Design review of an antibody Fv against a DUF2007 domain-containing protein

The starting design was an antibody Fv modelled against a DUF2007 domain-containing protein from the Bacteroidota/Chlorobiota group. It sat on the target's strands and a neighboring loop, mainly through its heavy chain (HC), with little help from the light chain (LC). All structures and binding changes described here came from computation, not from laboratory measurement.

Target sequence: MDKNMNSDIKLVFAGSRVEGLFLRDLLMDNNIGSIVKDALQSSVQAGWVDGLPEDTIRIFVEDEYFDKAKSLIEEYFANRDKKDD

Starting design: VH: QVQLVQSGGEVKKPGASVKVSCKASGYSFTSLAISWVRQAPGQGLEWMGWIDSYLGLTKYAQKVQGRVSMTIDTHTSTANMELRSLRSDDTAVYYCAKLTFTYDGGDIYPHLQVWGQGTTVTVSS VL: DVVMTQSPLSLPVTLGQPASISCRSSQSLVSSNGNNLLSWFQQRPGQSPRRLIYKASNRDSGVPDRFSGSGSGTDFTLKISRVEAEDVGVYYCMQNFQLPLTFGGGTKVEIK

Co-folded model of the target and the binder:
């Protein structure tokens, strides 16, 4: 198993499962592969970040897609917040 | 290639605080994670914690929890580690290191690769 | 916490001869996909650590091929096939399996 063995990955989202799964799909629609981790599914993952709720979902992307993923996620939240106004 | 350059050495009295800085060059700070490791005189290496530049998330080692604060200023590409309520056993060389994560198809694992030059902090009365 | 134990603590070596450093972990470092999550670092006198080996046996870029790593599970070895003067320093193993990251106590390599 050596897919992405030499690739650095970066954390791009930590938050609710509902929004995380939506953002995973948004990234996939834009040809950005992601790795989704639930804090409760892995004891290794549970110890990586302080202060997050146990039901938090974490999304990682390969380093080369970080800036694009960041932009898409930030645009999503900007538009969501406008709609709530 | 990334380089990490740390602030100069400091001498502090017990009870004081110290802030060690670590400036990244040749690297986009939007994707930077920084880990801090210290080395007491004649001793081995001890991991202190890490911080992510994008989300500002942190993890601190239990031994220093409550006395340490880690921050990143993305404008200046500088990570800072503040250690408060200093004790003589905090005397050490403090290193910053680039923290990277790799995925092996099952889970995600941390790596330390690029290290700063170290900052000597001496705590004495 | 994963305890990392190195031996020997001091390793005097004649130039051009091999050196071997042992590292043992208190638990298996094997991922579910079979990777051994152990790194080796070199710290030359007065310098910061430099990574030599990751995932037990993979040399980092720019590391001479006289350095090799082997082992699996809980027992790991760093070998220098022919020690050169520039290899003097302290060598540390570190587990990448879980937080907190933990290091071995170090092995001081010196020329006798």
């Amino acid at each position: 198993m050596d897919k992405n063995m030499n690739s650095d990955i970066k954390l791009v989202f930590a938050g609710s499962r509902v929004e995380g799964l939506f953002l995973r799909d948004l990234l996939m629609d834009n040809n950005i592969g992601s790795i989704v981790k639930d804090a409760l599914q892995s004891s290794v993952q549970a110890g990586w970040v302080d202060g997050l709720p146990e039901d938090t979902i974490r999304i990682f992307v390969e380093d080369e897609y970080f800036d694009k993923a960041k932009s898409l996620i930030e645009e999503y939240f900007a538009n969501r917040d406008k709609k709530d106004d | 290639q990334v380089q990490l350059v740390q602030s100069g050495g400091e001498v502090k009295k017990p009870g004081a605080s110290v802030k060690v800085s670590c400036k990244a060059s040749g690297y986009s700070f939007t994707s930077l994670a920084i880990s801090w490791v210290r080395q007491a005189p004649g001793q081995g290496l001890e991991w202190m914690g890490w911080i992510d530049s994008y989300l500002g998330l942190t993890k601190y080692a239990q031994k220093v929890q409550g006395r340490v604060s880690m921050t990143i200023d993305t404008h200046t590409s500088t990570a800072n580690m503040e250690l408060r309520s200093l004790r003589s056993d905090d005397t050490a060389v403090y290193y910053c290191a680039k923290l990277t994560f790799t995925y092996d198809g099952g889970d995600i694992y941390p790596h330390l690769q690029v290290w700063g030059q170290g900052t000597t902090v001496t705590v004495s009365s | 916490d994963v305890v990392m134990t190195q031996s020997p603590l001091s390793l005097p070596v004649t130039l051009g001869q091999p050196a071997s450093i042992s590292c043992r972990s208190s638990q298996s470092l094997v991922s579910s996909n079979g990777n051994n999550l152990l790194s080796w670092f070199q710290q030359r006198p007065g310098q910061s650590p430099r990574r030599l080996i990751y995932k037990a046996s993979n040399r980092d870029s720019g590391v001479p091929d006289r350095f090799s790593g082997s082992g699996s599970g809980t027992d790991f070895t760093l070998k220098i096939s022919r020690v050169e003067a520039e290899d003097v320093g302290v060598y540390y193993c570190m587990q990448n399996f879980q937080l907190p990251l933990t290091f071995g106590g170090g092995t001081k390599v010196e020329i006798k």

Residues are numbered sequentially along each chain. Binder residues carry HC or LC, and all others belong to the target. In CDR-H3, HC Phe101 formed a backbone hydrogen bond with Ile9, and HC Ile108 lay against Ile9, Ile35, Lys37 and Phe60. CDR-H2 reached from Leu11 and Phe13 to the Gly47–Asp50 loop. Each design was made from, and compared with, the best so far, called the template.

HC K59I/G106W was predicted to impair binding. HC Lys59 had formed a salt bridge with Asp50 and a hydrogen bond to the Gly47 backbone. Isoleucine can do neither and kept only a contact with Trp48, while the backbone bonds from HC Thr58 and HC Tyr60 to Asp50 also disappeared. HC Trp106 retained the backbone bond to Lys37, so the loss of the lysine was the likelier cause.

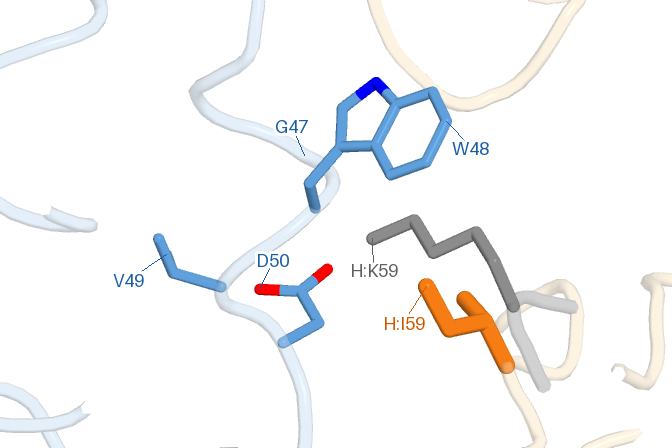
HC K59I beside Gly47, Trp48, Val49 and Asp50, with the old side chain gray, the new one orange and target residues blue. Dashes in these pictures mark polar contacts in a single prediction; a bond that most other predictions lack is treated as absent in the text.

HC Y103E/Y109K was disfavored by the calculation. HC Tyr103 had covered Ile9 and Ile35, whereas glutamate reached only Ile35 and brought a charge to a hydrophobic patch. HC position 109 had no persistent contact before or after, though an indirect effect remained possible.

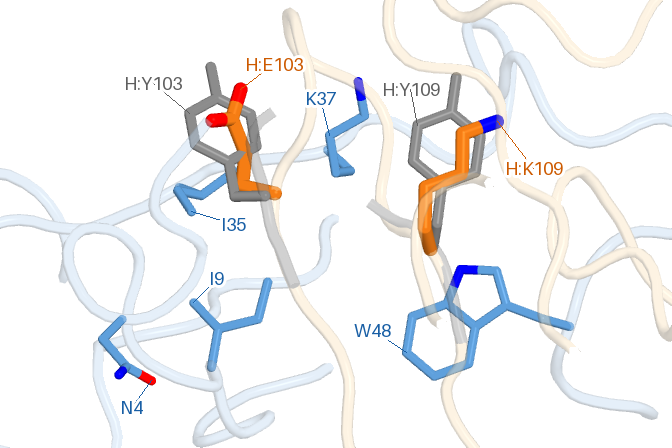
HC Y103E/Y109K with Asn4, Ile9, Ile35, Lys37 and Trp48.

HC Y54P/L55I was predicted to be neutral. Proline kept the contact with Lys70 but gave up Val12, Phe66 and the hydrogen bond to Glu74. Isoleucine kept Leu11 and lost Phe13, while LC Phe97 gained a contact with Val44. This edge of the interface appeared more forgiving than its contacts suggested.

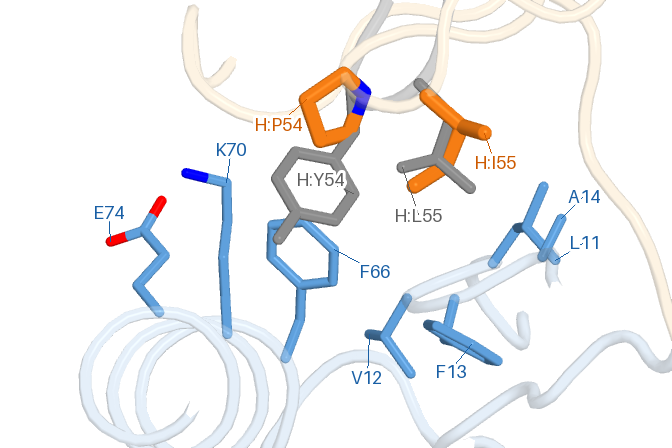
HC Y54P/L55I with Leu11, Val12, Phe13, Ala14, Phe66, Lys70 and Glu74.

HC I108F with LC L99Q was expected to reduce affinity sharply, and the complex could not be modelled reliably. A phenyl ring may have been too bulky for the site HC Ile108 occupied between Ile9, Ile35 and Phe60. However, the leucine beside Trp48 was replaced too, so the effects could not be separated.

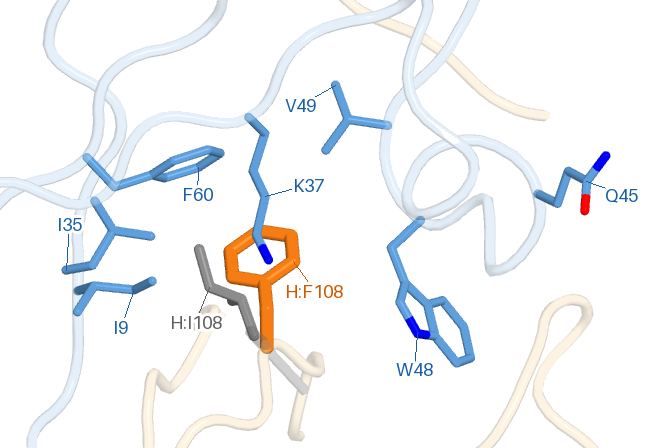
HC I108F with Ile9, Ile35, Lys37, Gln45, Trp48, Val49 and Phe60.

HC T58K with LC L99E left predicted binding about the same. LC Glu99 still lay against Trp48, but its charge sat near the similarly charged Asp50, and HC position 58 lost its backbone bond to that residue. HC Lys59 slipped off Trp48 and Val49. New contacts, including HC Phe101 with Phe60 and HC Leu55 with Val12, may have compensated.

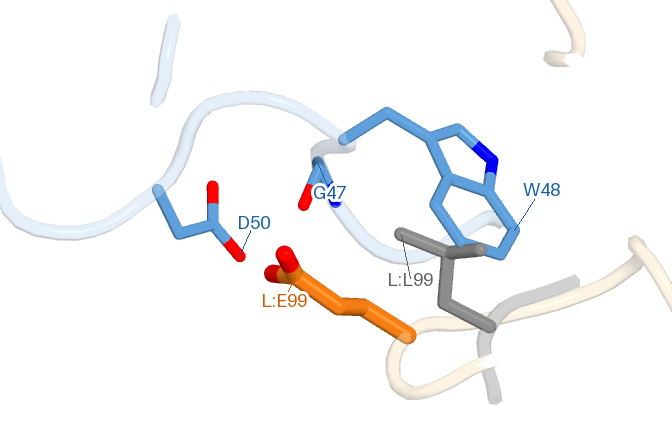
LC L99E with Gly47, Trp48 and Asp50.

For HC W50N/P110Y, the calculation showed no preference. Asparagine lost the tryptophan's hydrogen bond to the Trp48 backbone and its contact with Val49. Meanwhile HC Tyr110 reached Trp48, which the proline had not steadily done, as did HC Asp52 and HC Leu99. Cover lost on one part of Trp48 was plausibly regained on another.

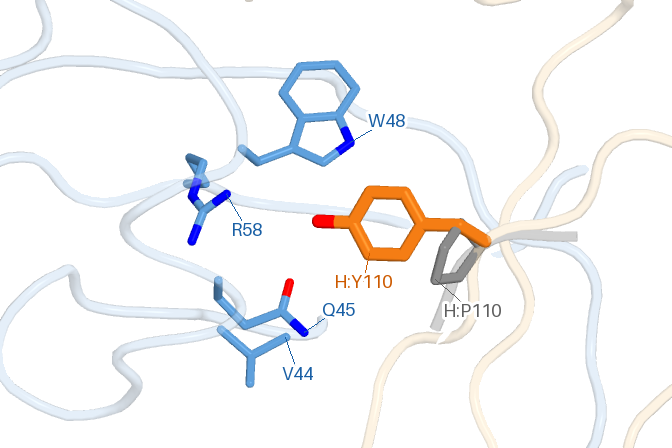
HC P110Y with Val44, Gln45, Trp48 and Arg58.

HC Y27F with LC N33R was level with the template by the score. Removing the tyrosine hydroxyl ended a marginal contact with Lys10. LC Arg33 hydrogen-bonded to Asn4, and LC Lys55 to Asn6, but such exposed bonds to a probably flexible N-terminus may be worth little.

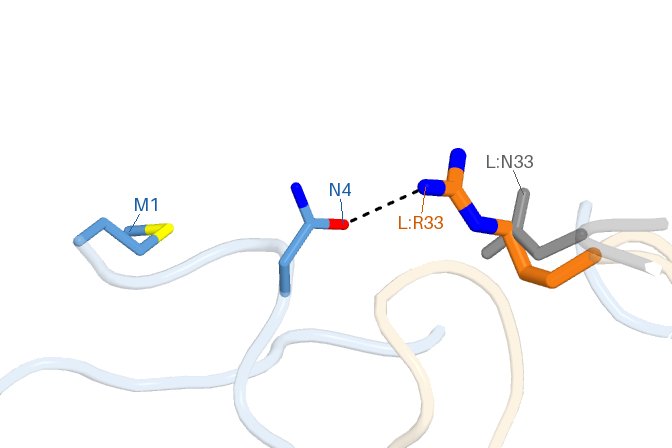
LC N33R with Met1 and Asn4.

HC T30S with LC L99E was also predicted to be neutral, although the pose shifted. Serine, like threonine, only grazed Phe66 and Lys70. LC Glu99 stayed against Trp48, LC Leu101 joined it, and HC Phe101 again reached Phe60. The HC Thr58 bond to Asp50 and the HC Lys59 contacts with Trp48 and Val49 were lost once more, suggesting that the shared glutamate unsettled this region.

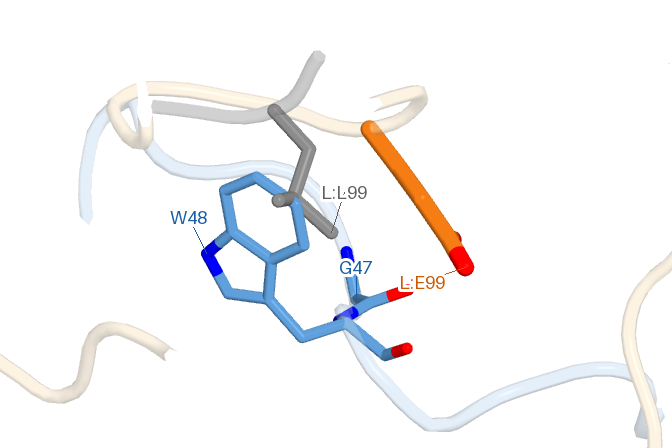
LC L99E with Gly47 and Trp48.

HC S28N/D107N was predicted to improve binding and became the template. HC Asn28 came within light contact of Asp67, which serine had not reached. HC Asn107 gave up a salt bridge with Lys37 and a hydrogen bond to Ser42, and some packing at Lys10 and Val49 was lost elsewhere. These contacts did not explain the gain. The salt bridge may not have repaid the cost of stripping water from its charges, but neither mutation was tested alone.

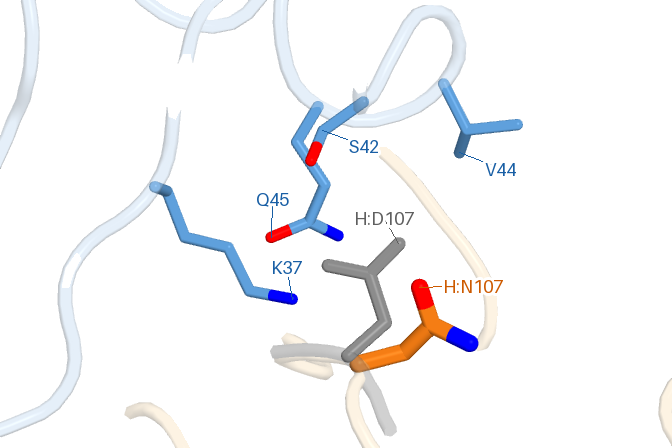
HC D107N with Lys37, Ser42, Val44 and Gln45.

HC D52S/T58P was strongly disfavored by the calculation, yielding no trustworthy binding mode. HC Asp52 had only brushed Leu11, while HC Thr58 had bonded to Asp50 through its backbone. Earlier designs had lost that bond without penalty, so its absence alone seemed insufficient. Proline's rigid ring, or the loss of the aspartate, may have distorted CDR-H2 more widely.

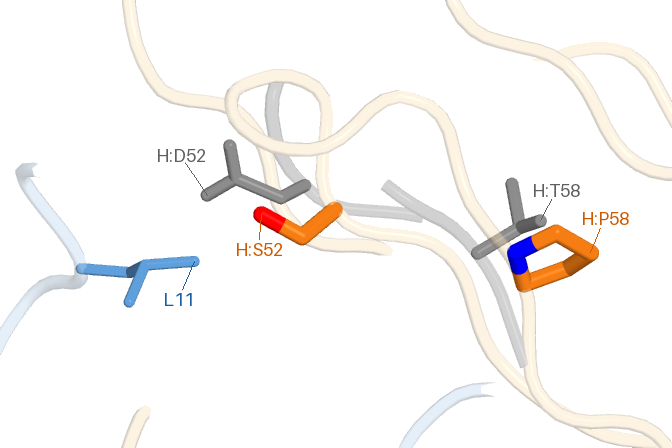
HC T58P/D52S with Leu11.

HC S31T/T58K was far inferior by the score, and its placement on the target was uncertain. HC Ser31 had touched Phe66 and made a backbone hydrogen bond to Lys10. Since HC T58K had been tolerated earlier, threonine's extra methyl group was the stronger suspect, although the template and partner mutation differed.

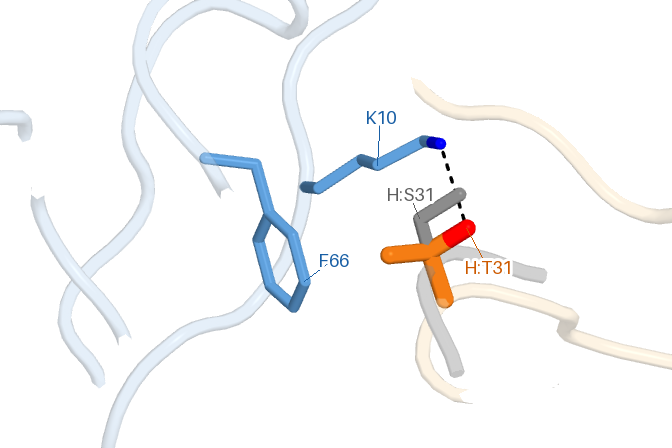
HC S31T with Lys10 and Phe66.

A large drop in affinity was expected for HC L57V with LC L99R, which gave no dependable complex. The shorter valine may have failed to reach Val49 and Leu52 as leucine had. Alternatively, the long, positive arginine may have fitted poorly by Trp48, near HC Lys59.

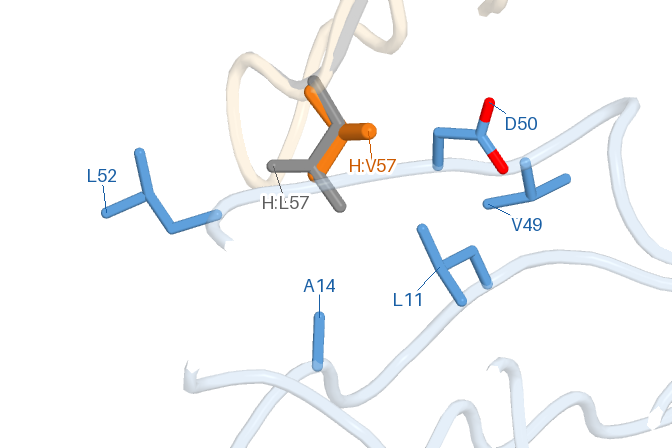
HC L57V with Leu11, Ala14, Val49, Asp50 and Leu52.

HC L57I/N107R was predicted to be highly deleterious, again without a reliable model. Isoleucine, like valine, branches next to the backbone and may have matched Val49 and Leu52 poorly. Arginine would also have placed a positive charge near Lys37, which HC Asn107 had lightly touched. Either could have been responsible.

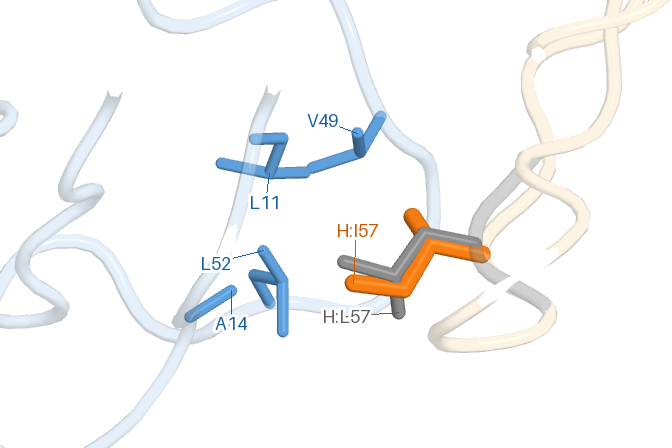
HC L57I with Leu11, Ala14, Val49 and Leu52.

HC S53V with LC L37Y was expected to enhance affinity, and both mutations were carried into a new template. Neither position contacted the target consistently before or after, so direct contacts offered no explanation. The larger side chains may have supported the binding loops from within the Fv.

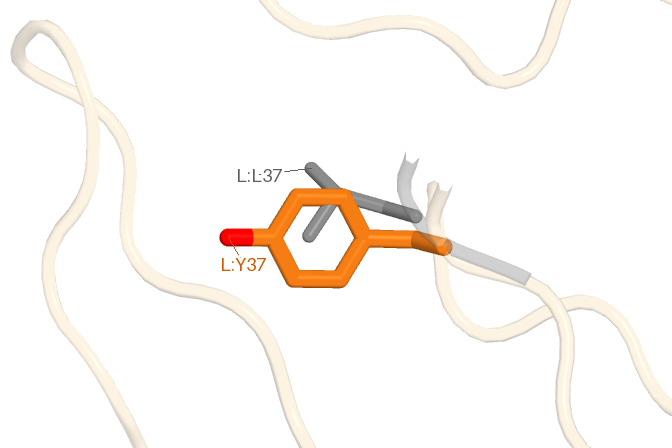
LC L37Y, with no target residue close enough to be drawn.

HC T58R/G106E produced no appreciable change in predicted binding. Both positions kept their backbone hydrogen bonds, to Asp50 and Lys37 respectively, consistent with interactions that depended little on the side chain. Elsewhere, HC Lys98 came near the positive Lys10 and HC Asp52 left Leu11, at no evident net cost.

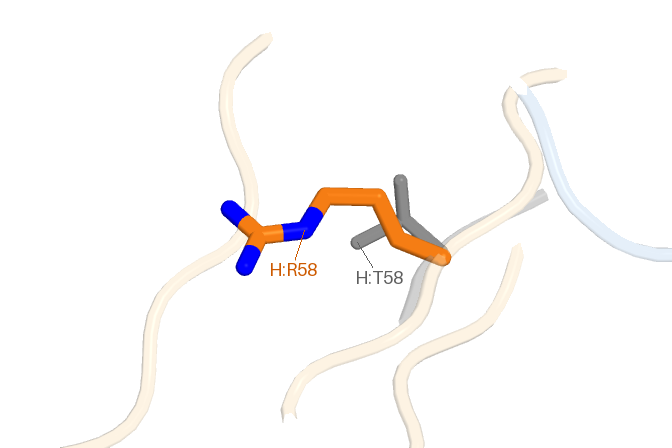
HC T58R, with no target residue close enough to be drawn.

HC F101E/T102Y was predicted to impair binding severely. HC Phe101 had rested against Ile9 and Trp48, whereas glutamate made only glancing contacts and lost the backbone bond to Ile9. HC Tyr102 made firmer contact with Asp8 and reached Lys10, but HC Thr100, HC Ser31 and HC Asp52 lost interactions with Asp8, Lys10 and Leu11. Putting a charge in place of a ring at this hydrophobic site probably loosened the fit along the strand.

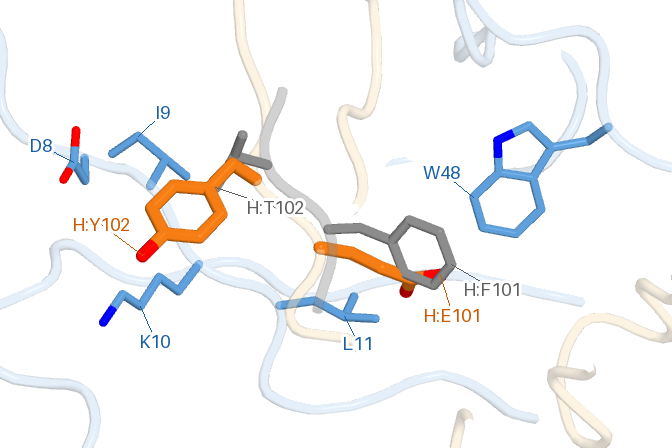
HC F101E/T102Y with Asp8, Ile9, Lys10, Leu11 and Trp48, the old binder laid onto the new pose.

The calculation heavily disfavored HC S31R/I108H and found no convincing binding mode. Arginine would have added bulk and positive charge beside Lys10. Histidine put a polar ring where isoleucine had fitted against Ile9, Lys37, Trp48 and Phe60. Both positions had featured in earlier steep declines, but neither was isolated.

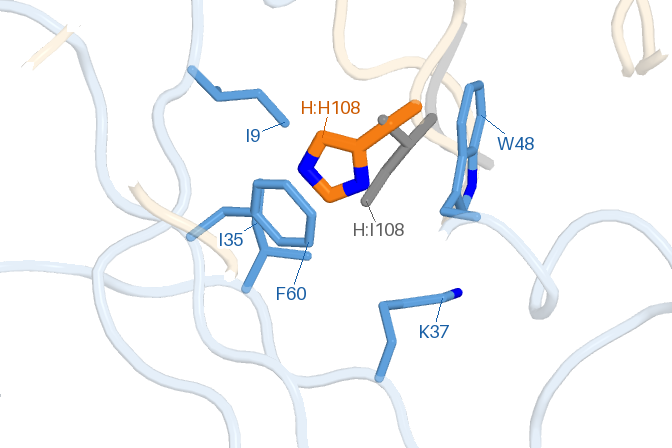
HC I108H with Ile9, Ile35, Lys37, Trp48 and Phe60, the variant laid onto the template's pose.

HC L55V/Y109K was markedly inferior by the score and could not be placed with confidence. HC Leu55 had covered Leu11 and Phe13, and although isoleucine had been tolerated, valine may have been too short. HC Tyr109 only skimmed Gln45 and Trp48, yet both designs with lysine there were disfavored, hinting at a role in shaping CDR-H3.

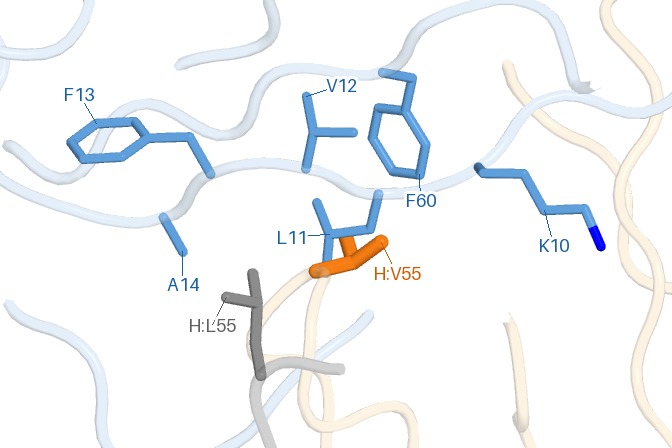
HC L55V with Lys10, Leu11, Val12, Phe13, Ala14 and Phe60, the variant laid onto the template's pose.

The best design overall carried HC S28N/S53V/D107N and LC L37Y. It was far superior to the start by the score, although its predicted interface was only moderately confident. In that model, HC Asn28 hydrogen-bonded to Asp67, HC Tyr27 hydrogen-bonded to Lys10, and HC Pro110 lay against Trp48.

Final design: VH: QVQLVQSGGEVKKPGASVKVSCKASGYNFTSLAISWVRQAPGQGLEWMGWIDVYLGLTKYAQKVQGRVSMTIDTHTSTANMELRSLRSDDTAVYYCAKLTFTYDGGNIYPHLQVWGQGTTVTVSS VL: DVVMTQSPLSLPVTLGQPASISCRSSQSLVSSNGNNYLSWFQQRPGQSPRRLIYKASNRDSGVPDRFSGSGSGTDFTLKISRVEAEDVGVYYCMQNFQLPLTFGGGTKVEIK

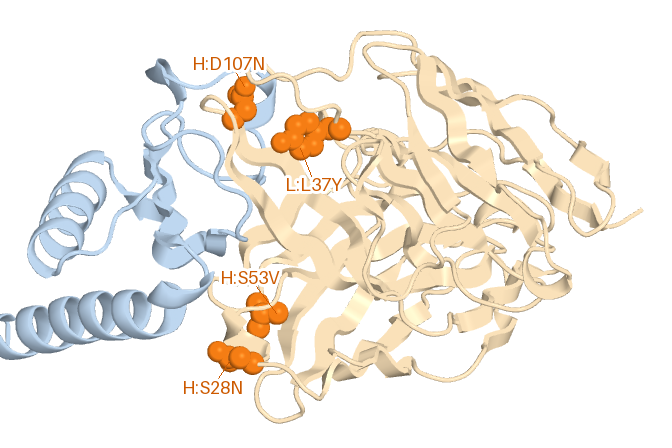
The final complex, with the target pale blue, the binder pale orange and side chains that differ from the start as orange spheres.

Because mutations came in pairs, preferences at single positions remained inferences. The predictions favored hydrophobic cover of Ile9, Ile35, Trp48 and Phe60, from aromatic rings at HC 101 and 103 and isoleucine at HC 108. They favored leucine at HC 57 against Val49 and Leu52, leucine or isoleucine at HC 55 against Leu11, lysine at HC 59 facing Asp50, and a small serine at HC 31. The preferred template also had neutral asparagines at HC 28 and 107, near Asp67 and Lys37, with HC Val53 and LC Tyr37 out of direct contact. HC 54, 58 and 106 allowed some variation. Designs were disfavored when they put charges on the hydrophobic patch, rings at HC 108, shorter side chains at HC 55 or 57, proline at HC 58, lysine at HC 109, or arginine beside Lys10 or Lys37.